Minibinder design against a Nocardia nuclear transport factor 2 family protein

The target is a nuclear transport factor 2 family protein from Nocardia.

Target sequence: MQQWLEGYESAWRTPGTAAVGELFADAAEYYVSPWAAPITGRAAIAAFWEAGRDGPDEPFTMTAELIAVDGDTAVARVGVEYLRDTPASWRDLWVLRFDHTGRCVRFEEWPFAPDQPDGQDHSAPPSTPK

Starting binder sequence: RRRIETRRDRREYAYLTGRLASVLAANYEIDDALLAELFPPKPSRDGPYPEPDEDAIRAIAAGFPPEARAEVDRLLAEL

In silico complex, binder last:
């Protein structure tokens, strides 16, 4: 599982999305938050990754700490610092499930940005659609 | 269209793109070449953000079941 986290960072730094097939199972579900419907399948995850990064040369740092492992499930505490973007830093909890080949079948992100550091909502509208 | 000014804006745009690609892939076989045509990659950090090929996406979705076609239309409208 630690190697998988290292592979994730390496893939994000690498041009293209070929590594998505090495990291994720074919029908993998990718949750960008606990409230979101998942992005499903390797093709969709690849499209999501390309849309979400500022090209393959985007500067950032990433730390990932495995804090729990139980069978095929892992929990990692993750920090990302974007060197030229706003907000510059993100703190995440990742809940991950793997298949017998070591590919991720479920990626669940619990993201926090500096402008939303807790569960309180001081200025945003209700969570209904825009 | 959607303005992308912050990392949060980009995450939302990326999420909608991923959801759109999820619906397409569930109803149509998409290889790497087609994926890149529908959702062109950003070639470098300093270049413009390419937009999904809306005309091609709608053409593919025209053959989808009604619920899937409606979802494609809804997602494209949000983008």
């Amino acid at each position: 599982m630690q190697q998988w986290l290292e592979g994730y960072e390496s893939a994000w730094r690498t041009p293209g999305t070929a590594a998505v097939g090495e990291l994720f199972a074919d029908a993998a579900e990718y949750y960008v938050s606990p409230w979101a419907a998942p992005i499903t399948g390797r093709a969709a995850i690849a499209a999501f990754w390309e849309a979400g990064r500022d090209g393959p040369d985007e500067p950032f740092t990433m730390t990932a700490e495995l804090i729990a492992v139980d069978g095929d499930t892992a929990v990692a505490r993750v920090g990302v610092e974007y060197l030229r973007d706003t907000p510059a830093s993100w703190r995440d909890l990742w809940v991950l499930r793997f298949d017998h080949t070591g590919r991720c079948v479920r990626f669940e992100e619990w993201p926090f940005a500096p402008d939303q550091p807790d569960g309180q909502d001081h200025s945003a509208p209700p969570s209904t659609p825009k | 269209r959607r303005r992308i000014e912050t990392r949060r804006d980009r995450r939302e745009y990326a999420y909608l793109t991923g959801r759109l690609a999820s619906v397409l892939a569930a109803n149509y076989e998409i290889d790497d070449a087609l994926l890149a045509e529908l959702f062109p990659p950003k070639p470098s950090r300093d270049g413009p953000y390419p937009e999904p090929d809306e005309d091609a996406i709608r053409a593919i979705a025209a053959g989808f079941p009604p619920e899937a076609r409606a979802e494609v239309d809804r997602l494209l409208a949000e983008l």

Every structure and effect described here comes from computational prediction, and none is measured.

1. Binder Asp46, a loop residue that forms a salt bridge with target Arg84, is swapped to Glu. The variant ranks about the same as the starting design, which stays the running best. Glu46 finds no steady partner, and binder Arg7 loses its salt bridge to target Asp85, so neither ion pair seems essential.

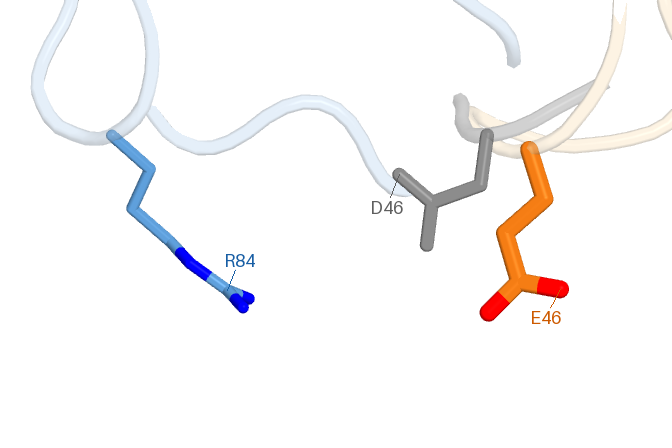
Asp46 to Glu beside target Arg84, with the old side chain gray, the new one orange and target residues blue. In every panel, a dashed line is a polar contact in that particular model; the text follows the consensus of the predictions, so the two can differ.

2. Thr17 to Phe changes a residue in the binder's first helix that rests against target Ala47 and Ala51. Computed binding goes down. Phe17 keeps only Ala51, and binder Tyr13 loses its own contact with that alanine. The ring is probably too bulky for the close approach of the two helices.

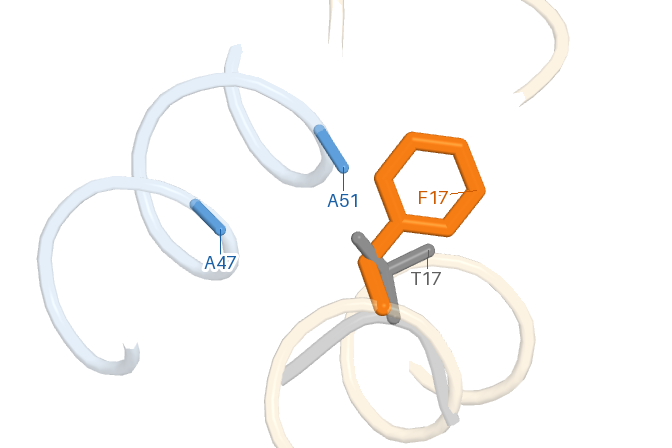
Thr17 to Phe, with target Ala47 and Ala51.

3. Binder Arg45 is swapped to Phe. This loop arginine lies against target Asp54, Pro59 and the like-charged Arg84, and its backbone hydrogen-bonds to target Asp57. The swap is predicted to be harmless, with no real gain, and is not kept. Phe45 holds the Asp57 bond, adds a backbone bond with Asp54 and spreads over the same patch, reaching target Glu58 too. The position apparently does not need a positive charge.

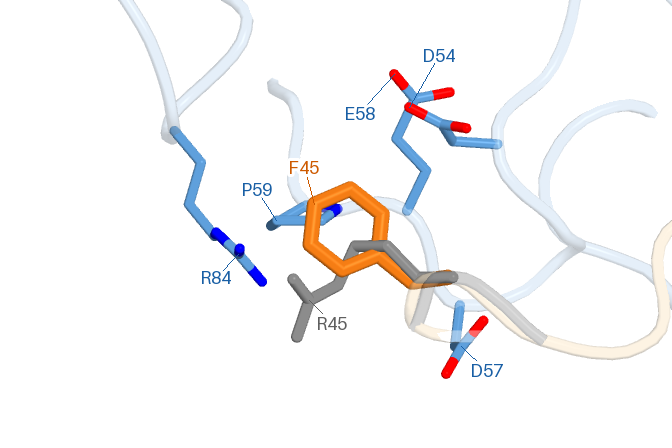
Arg45 to Phe, with target Asp54, Asp57, Glu58, Pro59 and Arg84.

4. Ala21 to Leu replaces a side chain in the binder's first helix that touches target Ala44. This variant ranks lower than the running best. Leu21 reaches both Ala43 and Ala44 of the target, but binder Arg7 loses its salt bridge to target Asp85 and its contact with target Trp90. Extra bulk here may nudge the helix enough to disturb contacts several turns away.

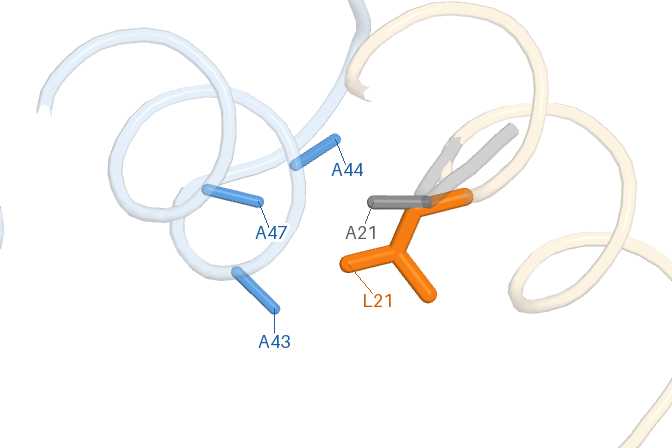
Ala21 to Leu, with target Ala43, Ala44 and Ala47.

5. Arg45 to Pro alters the binder loop residue that meets target Asp54, Asp57, Pro59 and Arg84. The swap is predicted to be harmful. Pro45 only grazes Asp54, while binder Phe39 comes away from target Ala47. Proline has no backbone NH to donate to Asp57, and its rigid ring may also reshape the loop.

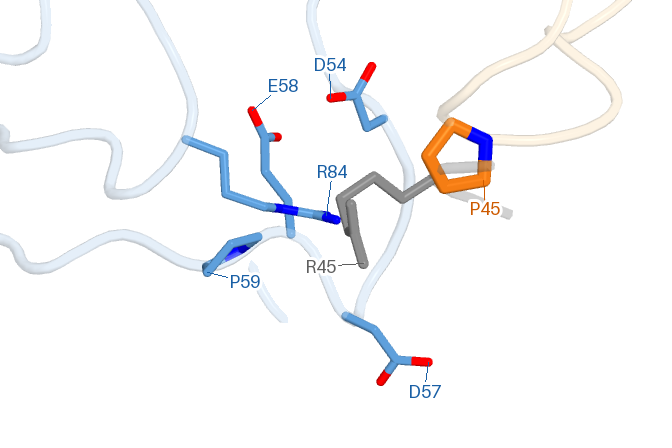
Arg45 to Pro, with target Asp54, Asp57, Glu58, Pro59 and Arg84.

6. In the first helix, binder Arg19 touches target Ala37 and hydrogen-bonds to the backbone of target Pro38. With Arg19 to Pro, computed binding goes down sharply. The binder cannot be placed reliably, so there are no new contacts to read. A proline within this helix probably breaks the structure that presents much of the binding face.

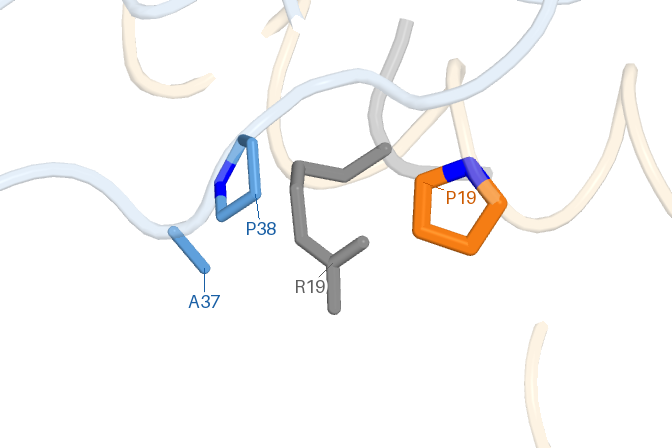
Arg19 to Pro, with target Ala37 and Pro38.

7. Thr6 to Asn changes the binder residue just before the first helix, which brushes target Thr86. The ranking is essentially unchanged, and Thr6 stays. Asn6 makes only glancing contact with target Asp85 and Thr86, which suggests a peripheral position where either small polar side chain will do.

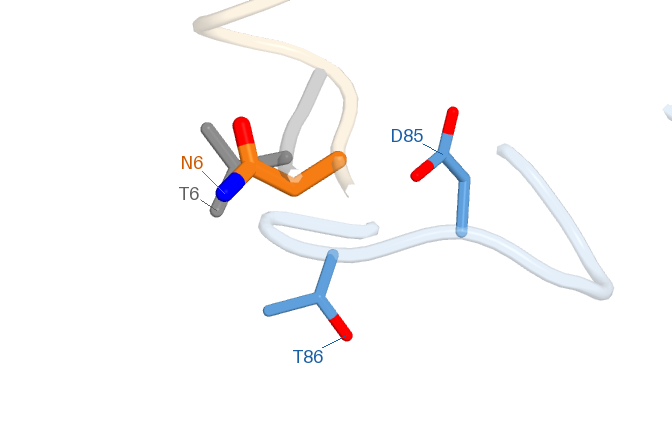
Thr6 to Asn, with target Asp85 and Thr86.

8. Binder Arg8, which forms a salt bridge from the first helix to target Asp115, is swapped to Ala. Computed binding holds about level, and the running best is unchanged. Ala8 has no lasting contact with the target. The lost bridge may be worth little, as is common for ion pairs exposed to water.

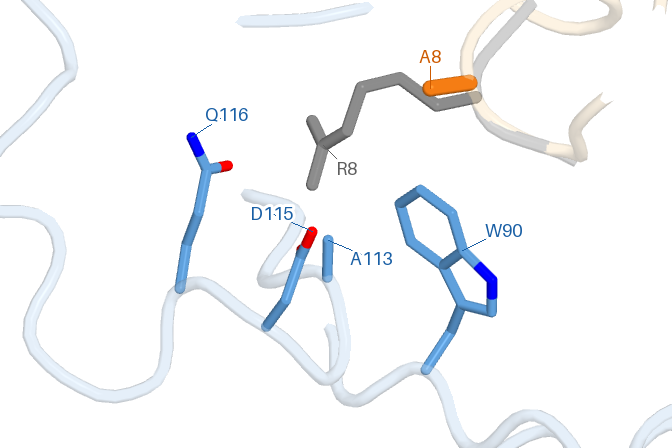
Arg8 to Ala, with target Trp90, Ala113, Asp115 and Gln116.

9. Arg45 to Asn puts a shorter, neutral side chain where the binder loop touches target Asp54, Pro59 and Arg84 and bonds to Asp57. The variant ranks worse. Asn45 lies against Asp57 alone, without the backbone hydrogen bond, and binder Arg10 and Lys42 no longer rest on Asp54. Since Phe keeps that bond while Pro and Asn lose it, the seating of the loop backbone may be what counts.

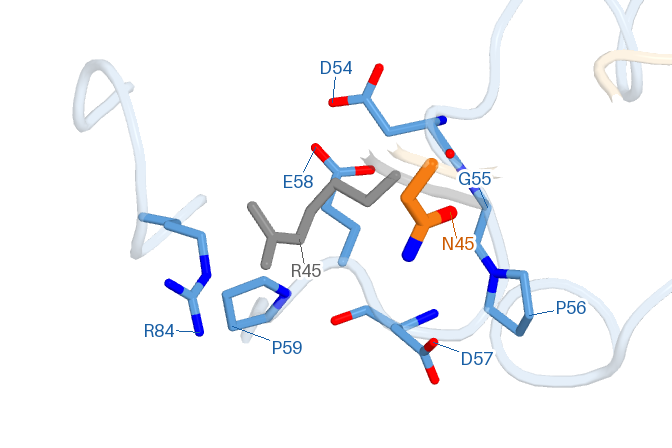
Arg45 to Asn, with the target stretch from Asp54 to Pro59 and target Arg84.

10. Binder Ser22, in the first helix, hydrogen-bonds to the backbone of target Thr40. Ser22 to Ala is predicted to be helpful, and this variant becomes the running best. Ala22 only lightly touches target Thr40 and Ala44, while binder Tyr49 gains contacts with target Arg53 and Asp54. Alanine favors a helix and is cheaper to remove from water than serine, which may outweigh the lost bond. The local contacts alone do not explain the gain.

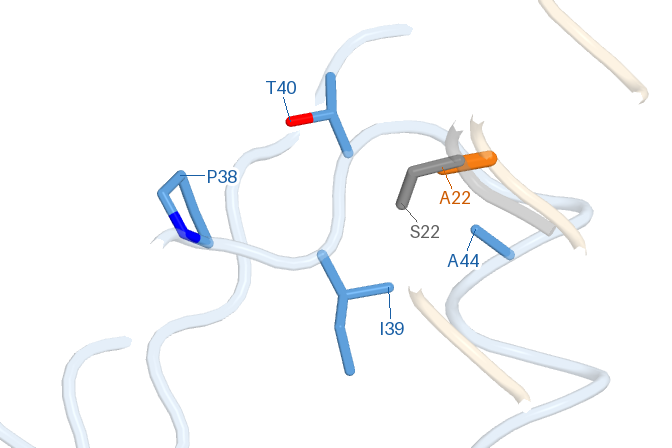
Ser22 to Ala, with target Pro38, Ile39, Thr40 and Ala44.

11. With Ala22 carried forward, Phe39 to Arg replaces a binder loop residue that leans on target Ala47. The variant ranks far lower, and no dependable model of the complex emerges. A charged side chain likely suits this nonpolar spot poorly, and the ring may also help hold the binder's own fold together.

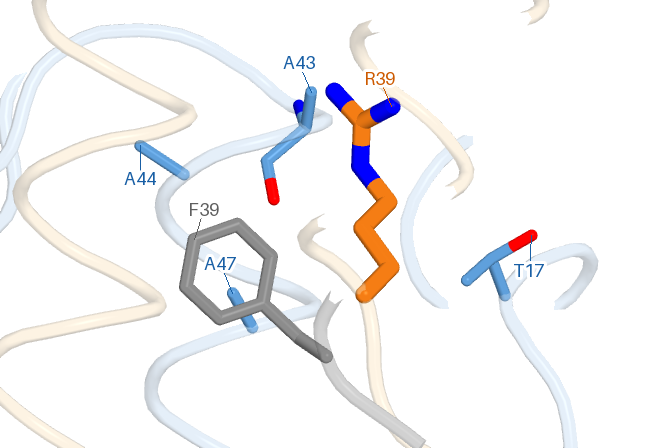
Phe39 to Arg, with the variant laid onto the earlier design's pose, near target Ala43, Ala44 and Ala47.

12. Ser44 to Lys changes a binder loop residue that skims the target from Asp54 to Asp57. Computed binding goes down. Lys44 forms no salt bridge with either aspartate, binder Asp46 comes close to the like-charged target Asp54, and binder Tyr49 loses its hydrogen bond to that residue. The loop seems to rearrange without profiting from the added charge.

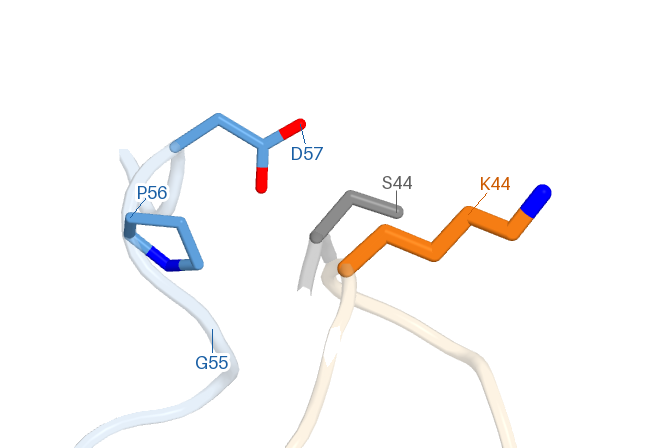
Ser44 to Lys, with target Gly55, Pro56 and Asp57.

13. Binder Ala25, a first-helix residue in faint contact with target Ala43, is swapped to Lys. The result ranks much worse than the running best. Lys25 presses more fully against Ala43, but binder Phe39 parts from target Ala47 and binder Tyr49 from target Arg53. A long, charged side chain here may crowd the neighboring nonpolar contacts.

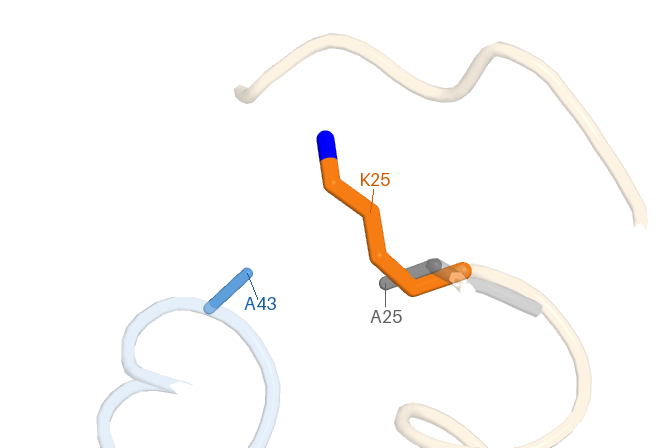
Ala25 to Lys, with target Ala43.

14. Arg45 to Pro is now made in the binder carrying Ala22. Here the arginine touches target Asp54, Asp57, Pro59 and Arg84, with a salt bridge to Asp54 and a backbone bond to Asp57. The variant ranks lower. Pro45 stays against Asp54, Asp57 and Arg84 but makes neither polar link, suggesting that touch alone cannot replace the backbone hydrogen bond.

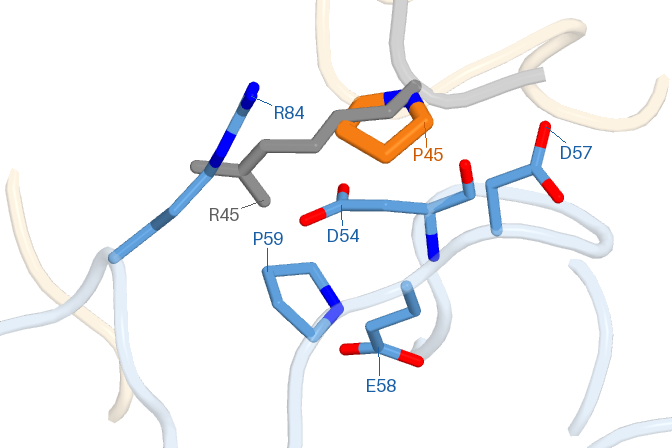
Arg45 to Pro, shown among target Asp54, Asp57, Glu58, Pro59 and Arg84.

15. Arg45 to Ser replaces the same binder arginine, which pairs with target Asp54, bonds to Asp57 and sits near Arg84. Computed binding goes up, and the running best now carries both Ala22 and Ser45. The serine keeps the backbone bond to Asp57, adds a backbone-to-backbone bond with Asp54, and hydrogen-bonds through its hydroxyl to Asp57 and Arg84. Phe also removes the repulsion with Arg84 and makes both backbone bonds, yet brings no gain in the starting design, so the hydroxyl is the likely advantage.

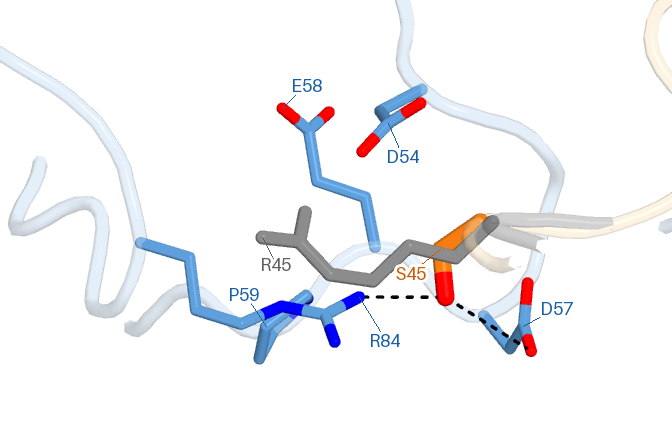
Arg45 to Ser, with target Asp54, Asp57, Glu58, Pro59 and Arg84.

16. Binder Ala14 sits in the first helix against target Phe48 and Ala51. Ala14 to Met is predicted to be very harmful. Met14 keeps both partners and adds target Gly52, but the hydrogen bonds from binder Lys42 to target Glu50 and from binder Tyr49 to target Asp54 disappear. The site probably has room for little more than a methyl group, so a longer chain strains the surrounding interface.

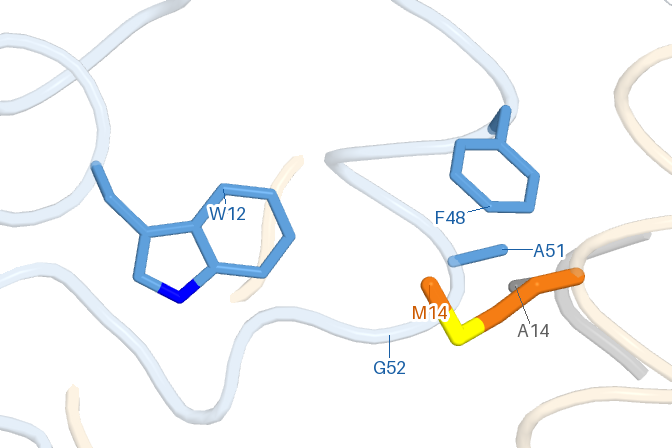
Ala14 to Met, with target Trp12, Phe48, Ala51 and Gly52.

17. Ala14 to Glu places an acid at the binder position facing target Phe48 and Ala51. Computed binding goes down steeply. The binder shifts on the target, leaving Glu14 against target Gly52 and near the negative Asp54, while binder Arg7 loses its hydrogen bond to Gly52. Size and charge both appear to count against glutamate in this snug nonpolar site.

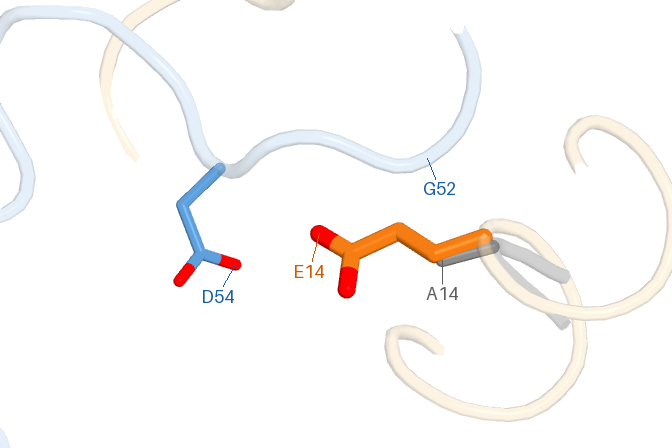
Ala14 to Glu, with the old binder laid onto the new pose, beside target Gly52 and Asp54.

18. Binder Arg7, at the start of the first helix, is swapped to Pro. The arginine forms salt bridges with target Glu58 and Asp85, lies against Tyr82 and Trp90, and hydrogen-bonds to the Gly52 backbone, while its own backbone bonds to target Asp85 and Thr86. The variant ranks far worse. Pro7 retains only the Trp90 contact. Binder Arg10 takes over links to Gly52, Glu58 and Tyr82, but apparently cannot make up for the lost network.

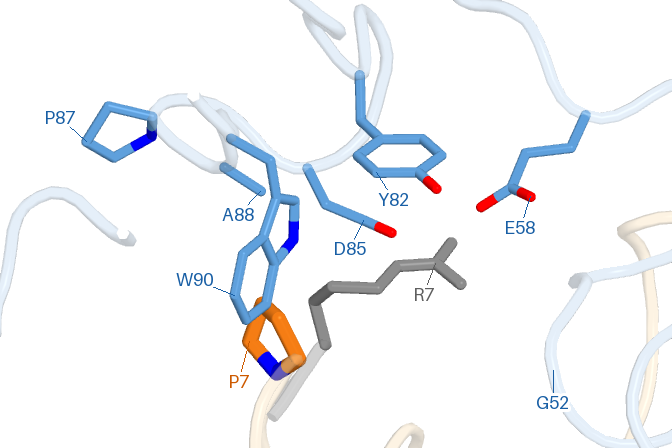
Arg7 to Pro, with target Gly52, Glu58, Tyr82, Asp85 and Trp90.

19. Arg7 to Tyr puts an aromatic ring where the binder's arginine engages target Gly52, Glu58, Tyr82, Asp85, Thr86 and Trp90. This swap is predicted to be strongly harmful. Tyr7 touches target Tyr82 and Ala88 without any salt bridge or hydrogen bond, and binder Arg11 loses contact with target Pro111. As tyrosine has an ordinary backbone, the loss shared with proline points to the arginine side chain, whose charge and reach suit this acidic, aromatic site.

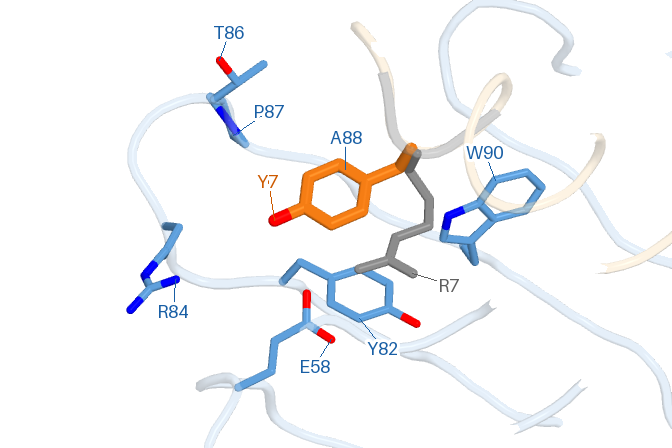
Arg7 to Tyr, with target Glu58, Tyr82, Thr86, Ala88 and Trp90.

The best design overall is variant 15, which combines Ser22 to Ala with Arg45 to Ser. It ranks far higher than the starting design, and its interface is predicted with confidence.

Final binder sequence: RRRIETRRDRREYAYLTGRLAAVLAANYEIDDALLAELFPPKPSSDGPYPEPDEDAIRAIAAGFPPEARAEVDRLLAEL

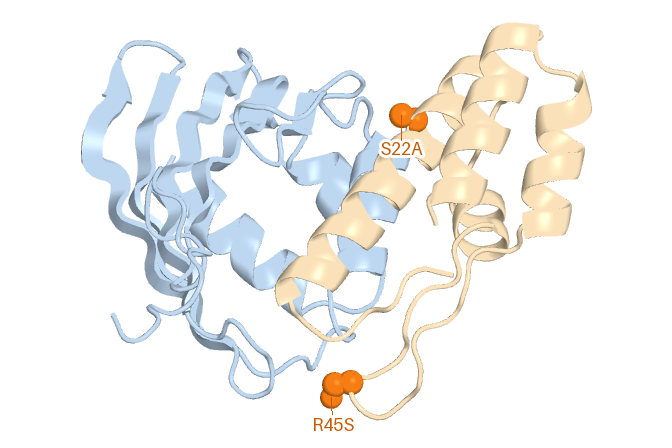
The whole final complex, with the target pale blue, the binder pale orange and the side chains that differ from the start as orange spheres.

The predictions favor a binder that lays one helix closely along the target and supports it with a hydrogen-bonded loop. Binder position 7 calls for arginine, which pairs with target Glu58 and Asp85 while lying against Tyr82 and Trp90. Binder Arg11, bridging to target Glu109, and binder Tyr15, resting on target Val32, Ala36 and Ile39, also form part of the modelled interface, though no swap tests them.

Facing the target helix from Ala43 to Gly52, the predictions favor small side chains: alanine at binder positions 14, 21, 22 and 25 and threonine at 17, with the nonpolar ring of binder Phe39 against target Ala47. At binder position 45 they favor serine, whose backbone bonds to target Asp54 and Asp57 and whose hydroxyl reaches Asp57 and Arg84. Binder positions 6, 8 and 46 each tolerate the one swap tried. The changes predicted to weaken binding, and so to be avoided, are added bulk at binder positions 14, 17 and 21, an acid at 14, a long positive side chain at 25, 39 or 44, proline at 19, loss of Arg7, and residues at 45 that give up the backbone bond to target Asp57.